Q: What is the target?

A: A Bacteroidota protein of the peptidoglycan DD-metalloendopeptidase family, possibly just one domain of it.

Q: Here are the starting sequences.

Target: MDLSFTQVLVDLASLGRINVLDLSIDPADYLHIDLSRSIAERISYDLSKPDECEAYITSELIRLGRNVACGGYLEERLIYRSQLFVEEGEKVRSIHLGMDFWCKAGTPVYVPVEGVLHGFKDNNDPGNYGPTIILAHSTQDITWYSLYGHLSRGSLKNLEIGQYMPAGSILGKIGTKEENGEYAPHLHFQLIQDLQGMIADYPGVCALKDLEFYQMNCPDPNLLLQI

Nanobody binder: QVQLVESGGGLVQAGGSLRLSCTASGRQELKLTHAWFRQAPGKERDRVSAISPLMMITWYHDSVKGRFTISRDNAKNTVYLQMNSLKPEDTAVYYCAARKFNENGNGFEWDYWGQGTQVTVSS

The two are predicted to dock like this:
Amino acid sequence: MDLSFTQVLVDLASLGRINVLDLSIDPADYLHIDLSRSIAERISYDLSKPDECEAYITSELIRLGRNVACGGYLEERLIYRSQLFVEEGEKVRSIHLGMDFWCKAGTPVYVPVEGVLHGFKDNNDPGNYGPTIILAHSTQDITWYSLYGHLSRGSLKNLEIGQYMPAGSILGKIGTKEENGEYAPHLHFQLIQDLQGMIADYPGVCALKDLEFYQMNCPDPNLLLQI
Amino acid sequence: QVQLVESGGGLVQAGGSLRLSCTASGRQELKLTHAWFRQAPGKERDRVSAISPLMMITWYHDSVKGRFTISRDNAKNTVYLQMNSLKPEDTAVYYCAARKFNENGNGFEWDYWGQGTQVTVSS
Repeated sequence: MDLSFTQVLVDLASLGRINVLDLSIDPADYLHIDLSRSIAERISYDLSKPDECEAYITSELIRLGRNVACGGYLEERLIYRSQLFVEEGEKVRSIHLGMDFWCKAGTPVYVPVEGVLHGFKDNNDPGNYGPTIILAHSTQDITWYSLYGHLSRGSLKNLEIGQYMPAGSILGKIGTKEENGEYAPHLHFQLIQDLQGMIADYPGVCALKDLEFYQMNCPDPNLLLQI
Repeated sequence: QVQLVESGGGLVQAGGSLRLSCTASGRQELKLTHAWFRQAPGKERDRVSAISPLMMITWYHDSVKGRFTISRDNAKNTVYLQMNSLKPEDTAVYYCAARKFNENGNGFEWDYWGQGTQVTVSS
């Protein structure tokens, strides 16, 4: 097993705080919210519906006195349970490969680590990312990528492939549910070692049978963010 | 538990060079992120450079990029700051600092500090 990518992420985090949202947000204000199947089956909200998912998340933020909800890495979610991975006549579980941040539409998204613009596209198929940006990074001769999904359409304007993206600069903004692929407003943030030849898209979920590969190729974003 | 001892400070002419050393003793199995800070009279303490423990990723304040080089020798438990092309504004007390490598920690604070070494750059 090649641990170099994981070591890069942890070492980058050790040098100072890394953020995809405003640096002024206190780490203690992040609520790690559980949207797993087991929770979804025990609450009255239907998490597959954007408005109900947003209402649930908002109610939990208020109840616990927090300002930003996040989480979801390797979470099996009811909203991914449906038609996306029905194969061989059996429903296949959907495992989330990124970390989500639930914030109002229009919230700025920041470049966490310097890199270059690798690709962008409005992935506007139902249930997909909507507006998407992928950055390429090089750290100690290790090439790796970061993916930012569910952005606003305006976030894709005036981008040029290969442009330099300094850490701390504004990358884009979180999109509305009407533009983000029909989700409650949030950022999907994902780390990827090998894009497997893709440019402006990459799987954000996987079937359980493929988890060993995808867990290694898409490590926990919180190795980098440590929130 | 971890003690940091700096050495290599002194008086040097502008344009000259110094090499600072920071030797760690104590619980050596801990993997530490090391940094150099400096504090001039009447100013805030500022981070000058840092080096990570696993992949040796370095960071430099803009005011020293290209002039200062941080490195580490794990066999000697020592971190170095090579300071070249020194300027009078580099005059300060330089402190070695370290923090524990902690995957689950909120460690944006520096856990260990040395006593400092004076660097004086004359014109």

With each chain numbered sequentially, where is the site?

A: It centres on the target's helix from Gln7 to Leu15, the loop after it, and nearby Thr139 and Gln140. All structures and outcomes here come from computer prediction, not measurement.

Q: Is the interaction likely to be reinforced by serine in place of the binder's Thr33 and valine in place of Phe108?

A: No, likely badly undermined. Thr33 hydrogen-bonds to the target's Ser14, and Phe108 rests against its Gly16 and Arg17, but the variant has no reliable predicted placement. Valine may be too short to replace the ring, though the two changes cannot be separated.

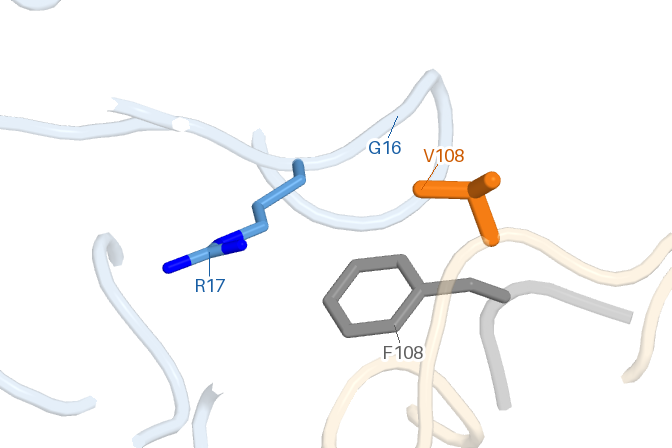
Valine in place of Phe108 beside target Gly16 and Arg17, with the old side chain gray, the new one orange and the target's residues blue. Each close-up shows one of several predicted models, with close polar atoms joined by dashes; the text goes by what most predictions agree on, which may be fewer bonds.

Q: Might a variant with serine in place of Thr33, glutamine in place of Asn102 and arginine in place of Gly107 bind more poorly?

A: No; it should bind better, and it becomes the working design. Where glycine had no steady contact, the positive Arg107 forms a salt bridge with the target's Asp26, a plausible contributor. Ser33 bonds to the backbone of target Ser14, while position 102 still just grazes target Gln226. The binder's Pro53 also gains contact with target Asp11, and its Arg99 loses a bond to Ser14.

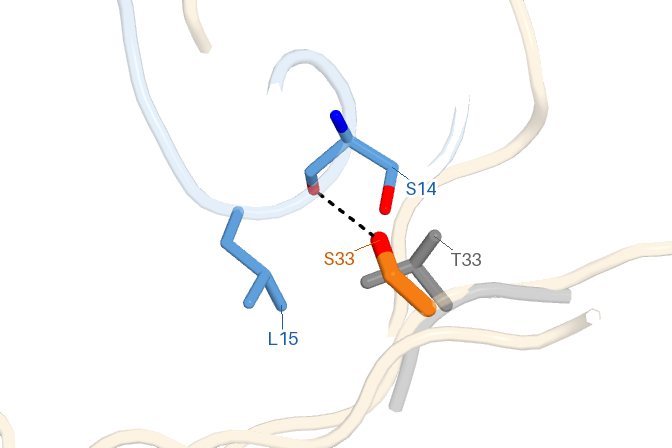
Serine in place of Thr33, with target Ser14 and Leu15.

Q: Do histidine in place of Met56, leucine in place of Gln102 and lysine in place of Glu103 damage the interface?

A: Yes, binding likely suffers. Position 56 keeps its backbone bond to target Gln140, 102 stays marginal, and 103 still has no steady partner. The binder's Phe101 gains contact with target Ser14 while its Pro53 leaves Asp11, but these shifts do not clearly explain the decline.

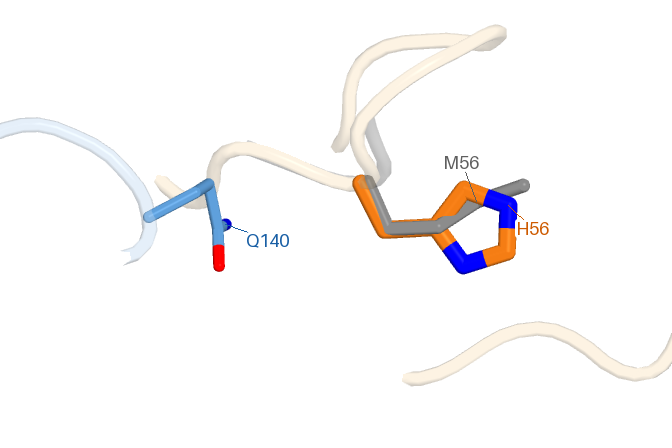
Histidine in place of Met56, with target Gln140.

Q: Is binding preserved with proline in place of Ala50, tyrosine in place of Ile57 and asparagine in place of Thr58?

A: No, it is predicted to fall sharply, with no dependable bound arrangement. Ile57 nestles among the target's Asp11, Leu12, Leu15, Thr139 and Gln140, where tyrosine may be too bulky. Ala50 and Thr58 make little or no contact, although proline could distort the binder's backbone.

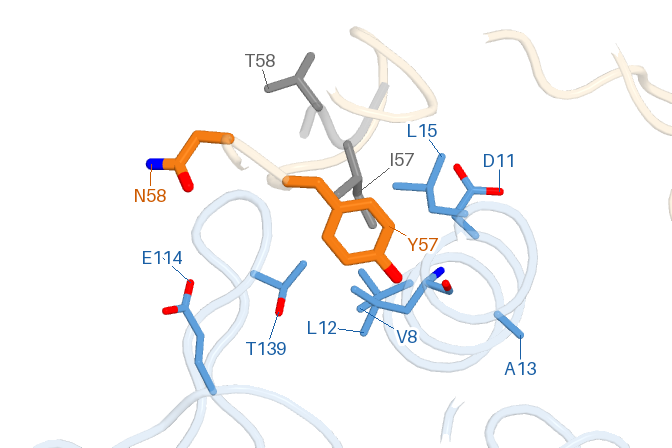
Tyrosine in place of Ile57 and asparagine in place of Thr58, overlaid on the earlier pose near target Asp11, Leu12, Leu15 and Thr139.

Q: Does binding survive asparagine in place of Met55 and threonine in place of Trp110 intact?

A: No, it is expected to weaken greatly, and no convincing complex emerges. Met55 lies against the target's Gln7, Val8 and Asp11, a patch that may prefer a nonpolar side chain. Trp110 only skims target Ser14 and Leu15, but could support the binder's own loop.

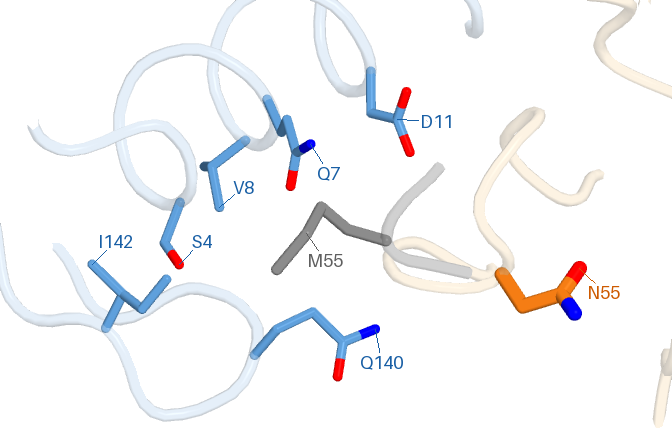
Asparagine in place of Met55, overlaid on the earlier pose near target Gln7, Val8, Asp11 and Gln140.

Q: Are asparagine in place of Ser52 and tryptophan in place of Phe108 likely to reinforce the interaction?

A: No, they likely undermine it severely, leaving the binder's placement uncertain. Ser52 hydrogen-bonds to target Asp11 and sits against Leu15, while Phe108 covers target Ser14, Leu15 and Gly16. Both replacements are larger, so either might crowd the helix.

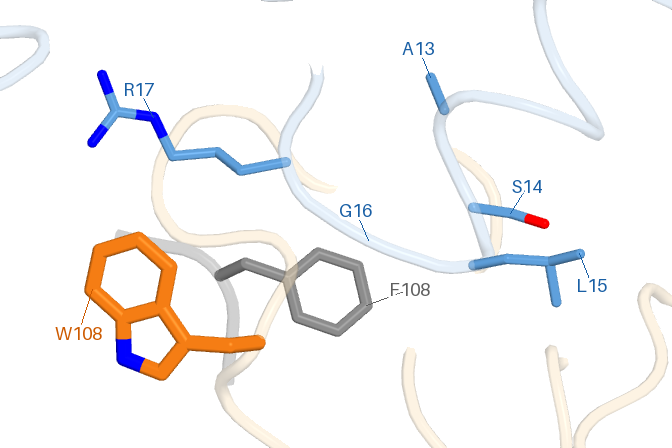
Tryptophan in place of Phe108, overlaid on the earlier pose near target Ser14, Leu15, Gly16 and Arg17.

Q: Might asparagine in place of Ser52, with valine in place of Thr58, give poorer binding?

A: Yes, much poorer binding is expected, again without a trustworthy pose. Thr58 has no steady target contact, so suspicion falls on position 52. Asparagine can donate hydrogen bonds, but perhaps not with the geometry that serine's short hydroxyl offers target Asp11.

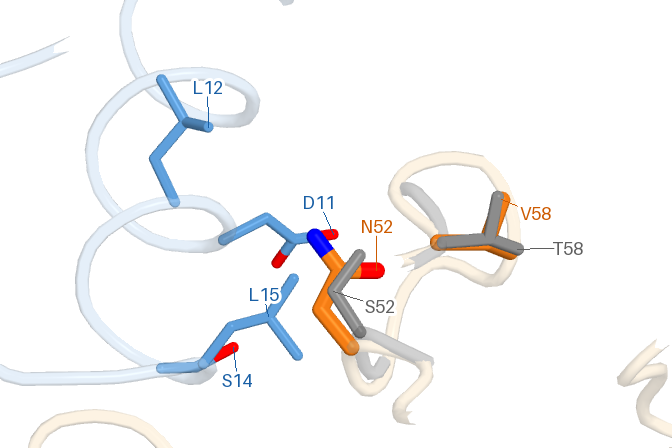
Asparagine in place of Ser52 and valine in place of Thr58, overlaid on the earlier pose near target Asp11 and Leu15.

Q: Can you tell me whether threonine in place of Ser52 and leucine in place of Asn104 damage the interface?

A: Yes, binding likely suffers heavily, and no clear binding mode remains. Threonine keeps the hydroxyl, but its extra methyl may not fit beside target Asp11 and Leu15. Asn104 lightly touches the target's Asn222, Gln226 and Ile227, so losing its polar group could also matter.

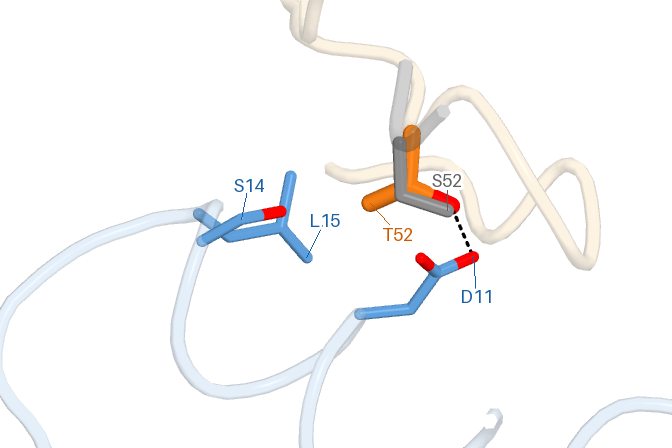
Threonine in place of Ser52, with target Asp11, Ser14 and Leu15.

Q: Is binding preserved with serine in place of Ala50 and phenylalanine in place of Leu54?

A: No, the prediction is reduced binding. Ser50 turns a faint contact with target Leu15 into packing and a bond to its backbone. Phe54 keeps leucine's contacts with target Gln7 and Asp11, while the binder's Pro53 loses Asp11. The cause is unclear, but an added hydrogen bond evidently guarantees nothing.

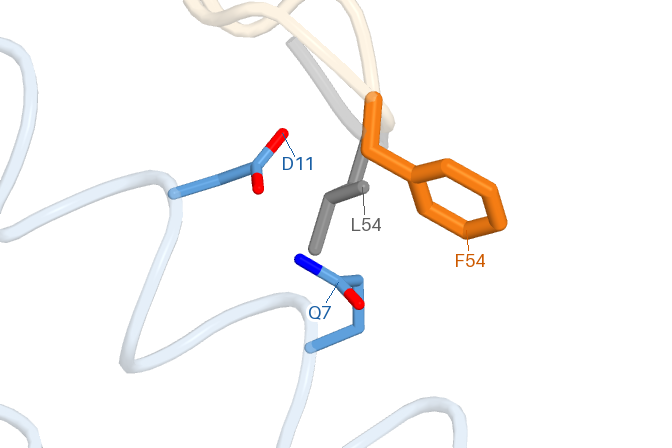
Phenylalanine in place of Leu54, with target Gln7 and Asp11.

Q: Does binding survive methionine in place of Phe101 and aspartate in place of Asn106?

A: Yes, and it is predicted to improve, so this becomes the working design. Met101 meets target Val10 as phenylalanine did, and position 106 still just brushes target Pro27. A flexible nonpolar chain may fit valine better, but the unchanged contacts leave the gain unexplained.

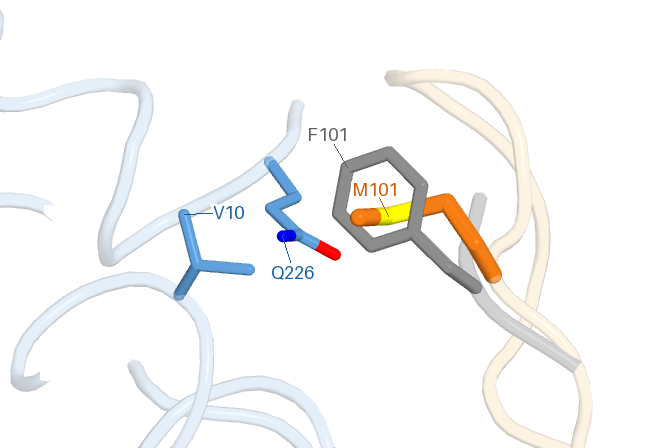
Methionine in place of Phe101, with target Val10 and Gln226.

Q: Is the interaction likely to be reinforced by threonine in place of Ser33 and glycine in place of Phe108?

A: No, likely greatly undermined. Thr33 still bonds to target Ser14, and the binder's Arg99 regains its bond there, but Gly108 loses the ring's contacts with target Ser14, Leu15 and Gly16. Since the starting design accommodates Thr33, the missing ring is the likelier cause.

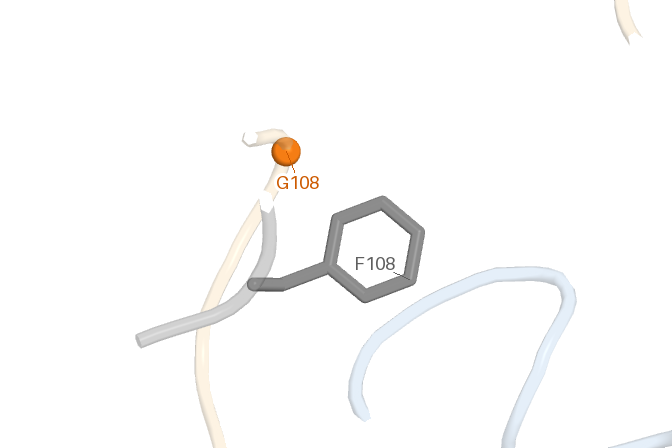
Glycine in place of Phe108, with the old binder overlaid on the new pose and no target residue near enough to draw.

Q: Might a variant with valine in place of Met55 and glutamine in place of Asp106 bind more poorly?

A: No; it should bind better, and it takes over as the working design. Val55 retains the packing on target Gln7, Val8 and Asp11 and the backbone bonds to Asp11 and Gln140, suggesting that a compact nonpolar group suffices. Gln106 adds a light touch on target Gln226 to that on Pro27. Either change could be responsible.

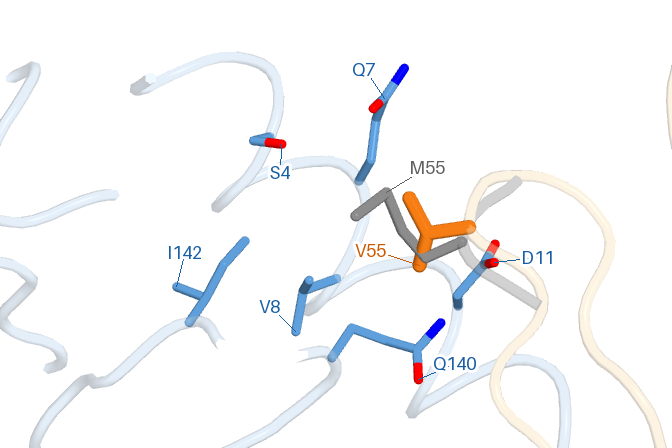
Valine in place of Met55, with target Gln7, Val8, Asp11 and Gln140.

Q: Do lysine in place of Ser33 and aspartate in place of Met56 damage the interface?

A: Yes, binding likely suffers badly, with no credible pose. Ser33 sits directly against target Ser14, where lysine may lack room. Met56 now only grazes target Asp11 and Gln140, but aspartate would bring a like charge near Asp11.

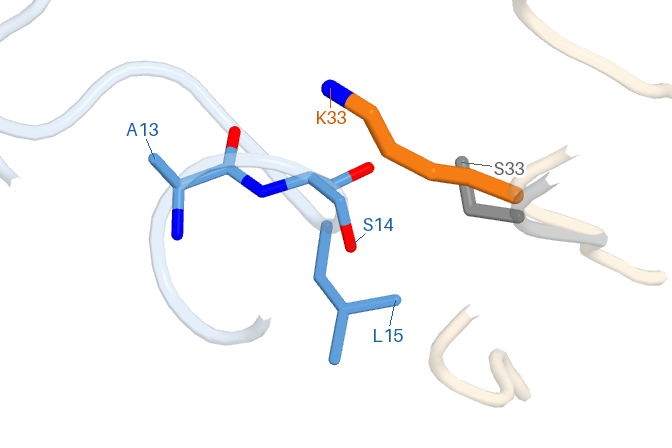
Lysine in place of Ser33, overlaid on the earlier pose near target Ala13, Ser14 and Leu15.

Q: Is binding preserved with asparagine in place of Ser52 and glutamate in place of Met101?

A: No, it is predicted to drop steeply, and the binder finds no settled position. Asparagine again replaces the hydroxyl serving target Asp11, while glutamate would put a charge against the target's nonpolar Val10. Both are plausible liabilities.

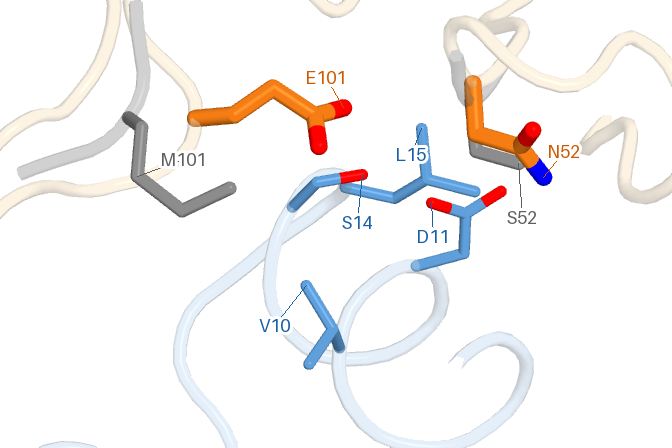
Asparagine in place of Ser52 and glutamate in place of Met101, overlaid on the earlier pose near target Val10, Asp11 and Leu15.

Q: Which design is best overall?

A: The one carrying Ser33, Val55, Met101, Gln102, Gln106 and Arg107. It has a confidently modelled interface and is predicted to bind far better than the start.

Final sequence: QVQLVESGGGLVQAGGSLRLSCTASGRQELKLSHAWFRQAPGKERDRVSAISPLVMITWYHDSVKGRFTISRDNAKNTVYLQMNSLKPEDTAVYYCAARKMQENGQRFEWDYWGQGTQVTVSS

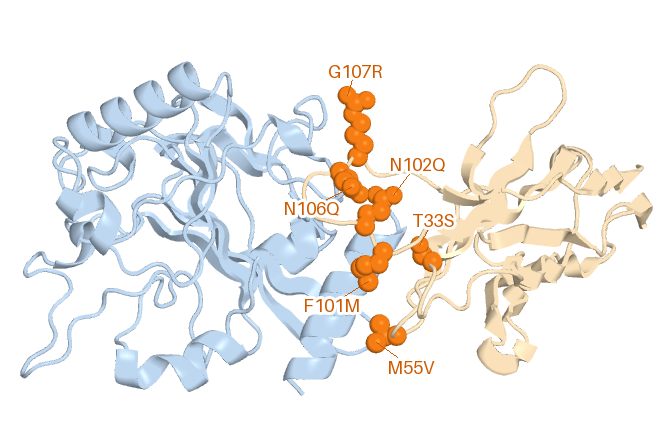
The whole final complex, with the target pale blue, the binder pale orange and side chains differing from the start as orange spheres.

Q: What does this target want from a binder?

A: The predictions favor a close fit along its helix. In CDR2, that means Ser52 bonding to target Asp11, Pro53 and Leu54 packing on it, and nonpolar Val55 and Ile57 lying between the helix and target Gln140. Small Ser33 meets target Ser14, and framework Arg47 bonds to the backbone of target Leu15.

In CDR3, they favor nonpolar Met101 on target Val10 and the Phe108 ring across target Ser14 to Arg17. The binder's Asn104 packs on target Gln226, and its Gly105 makes backbone bonds with Gln226 and Ala28. Arg107's salt bridge is not among the final contacts, so it may be dispensable.

Because changes always come in groups, the cautions are inferences: avoid enlarging Ser52 or Ile57, replacing Phe108, making position 55 polar, or putting charges at 33, 56 or 101.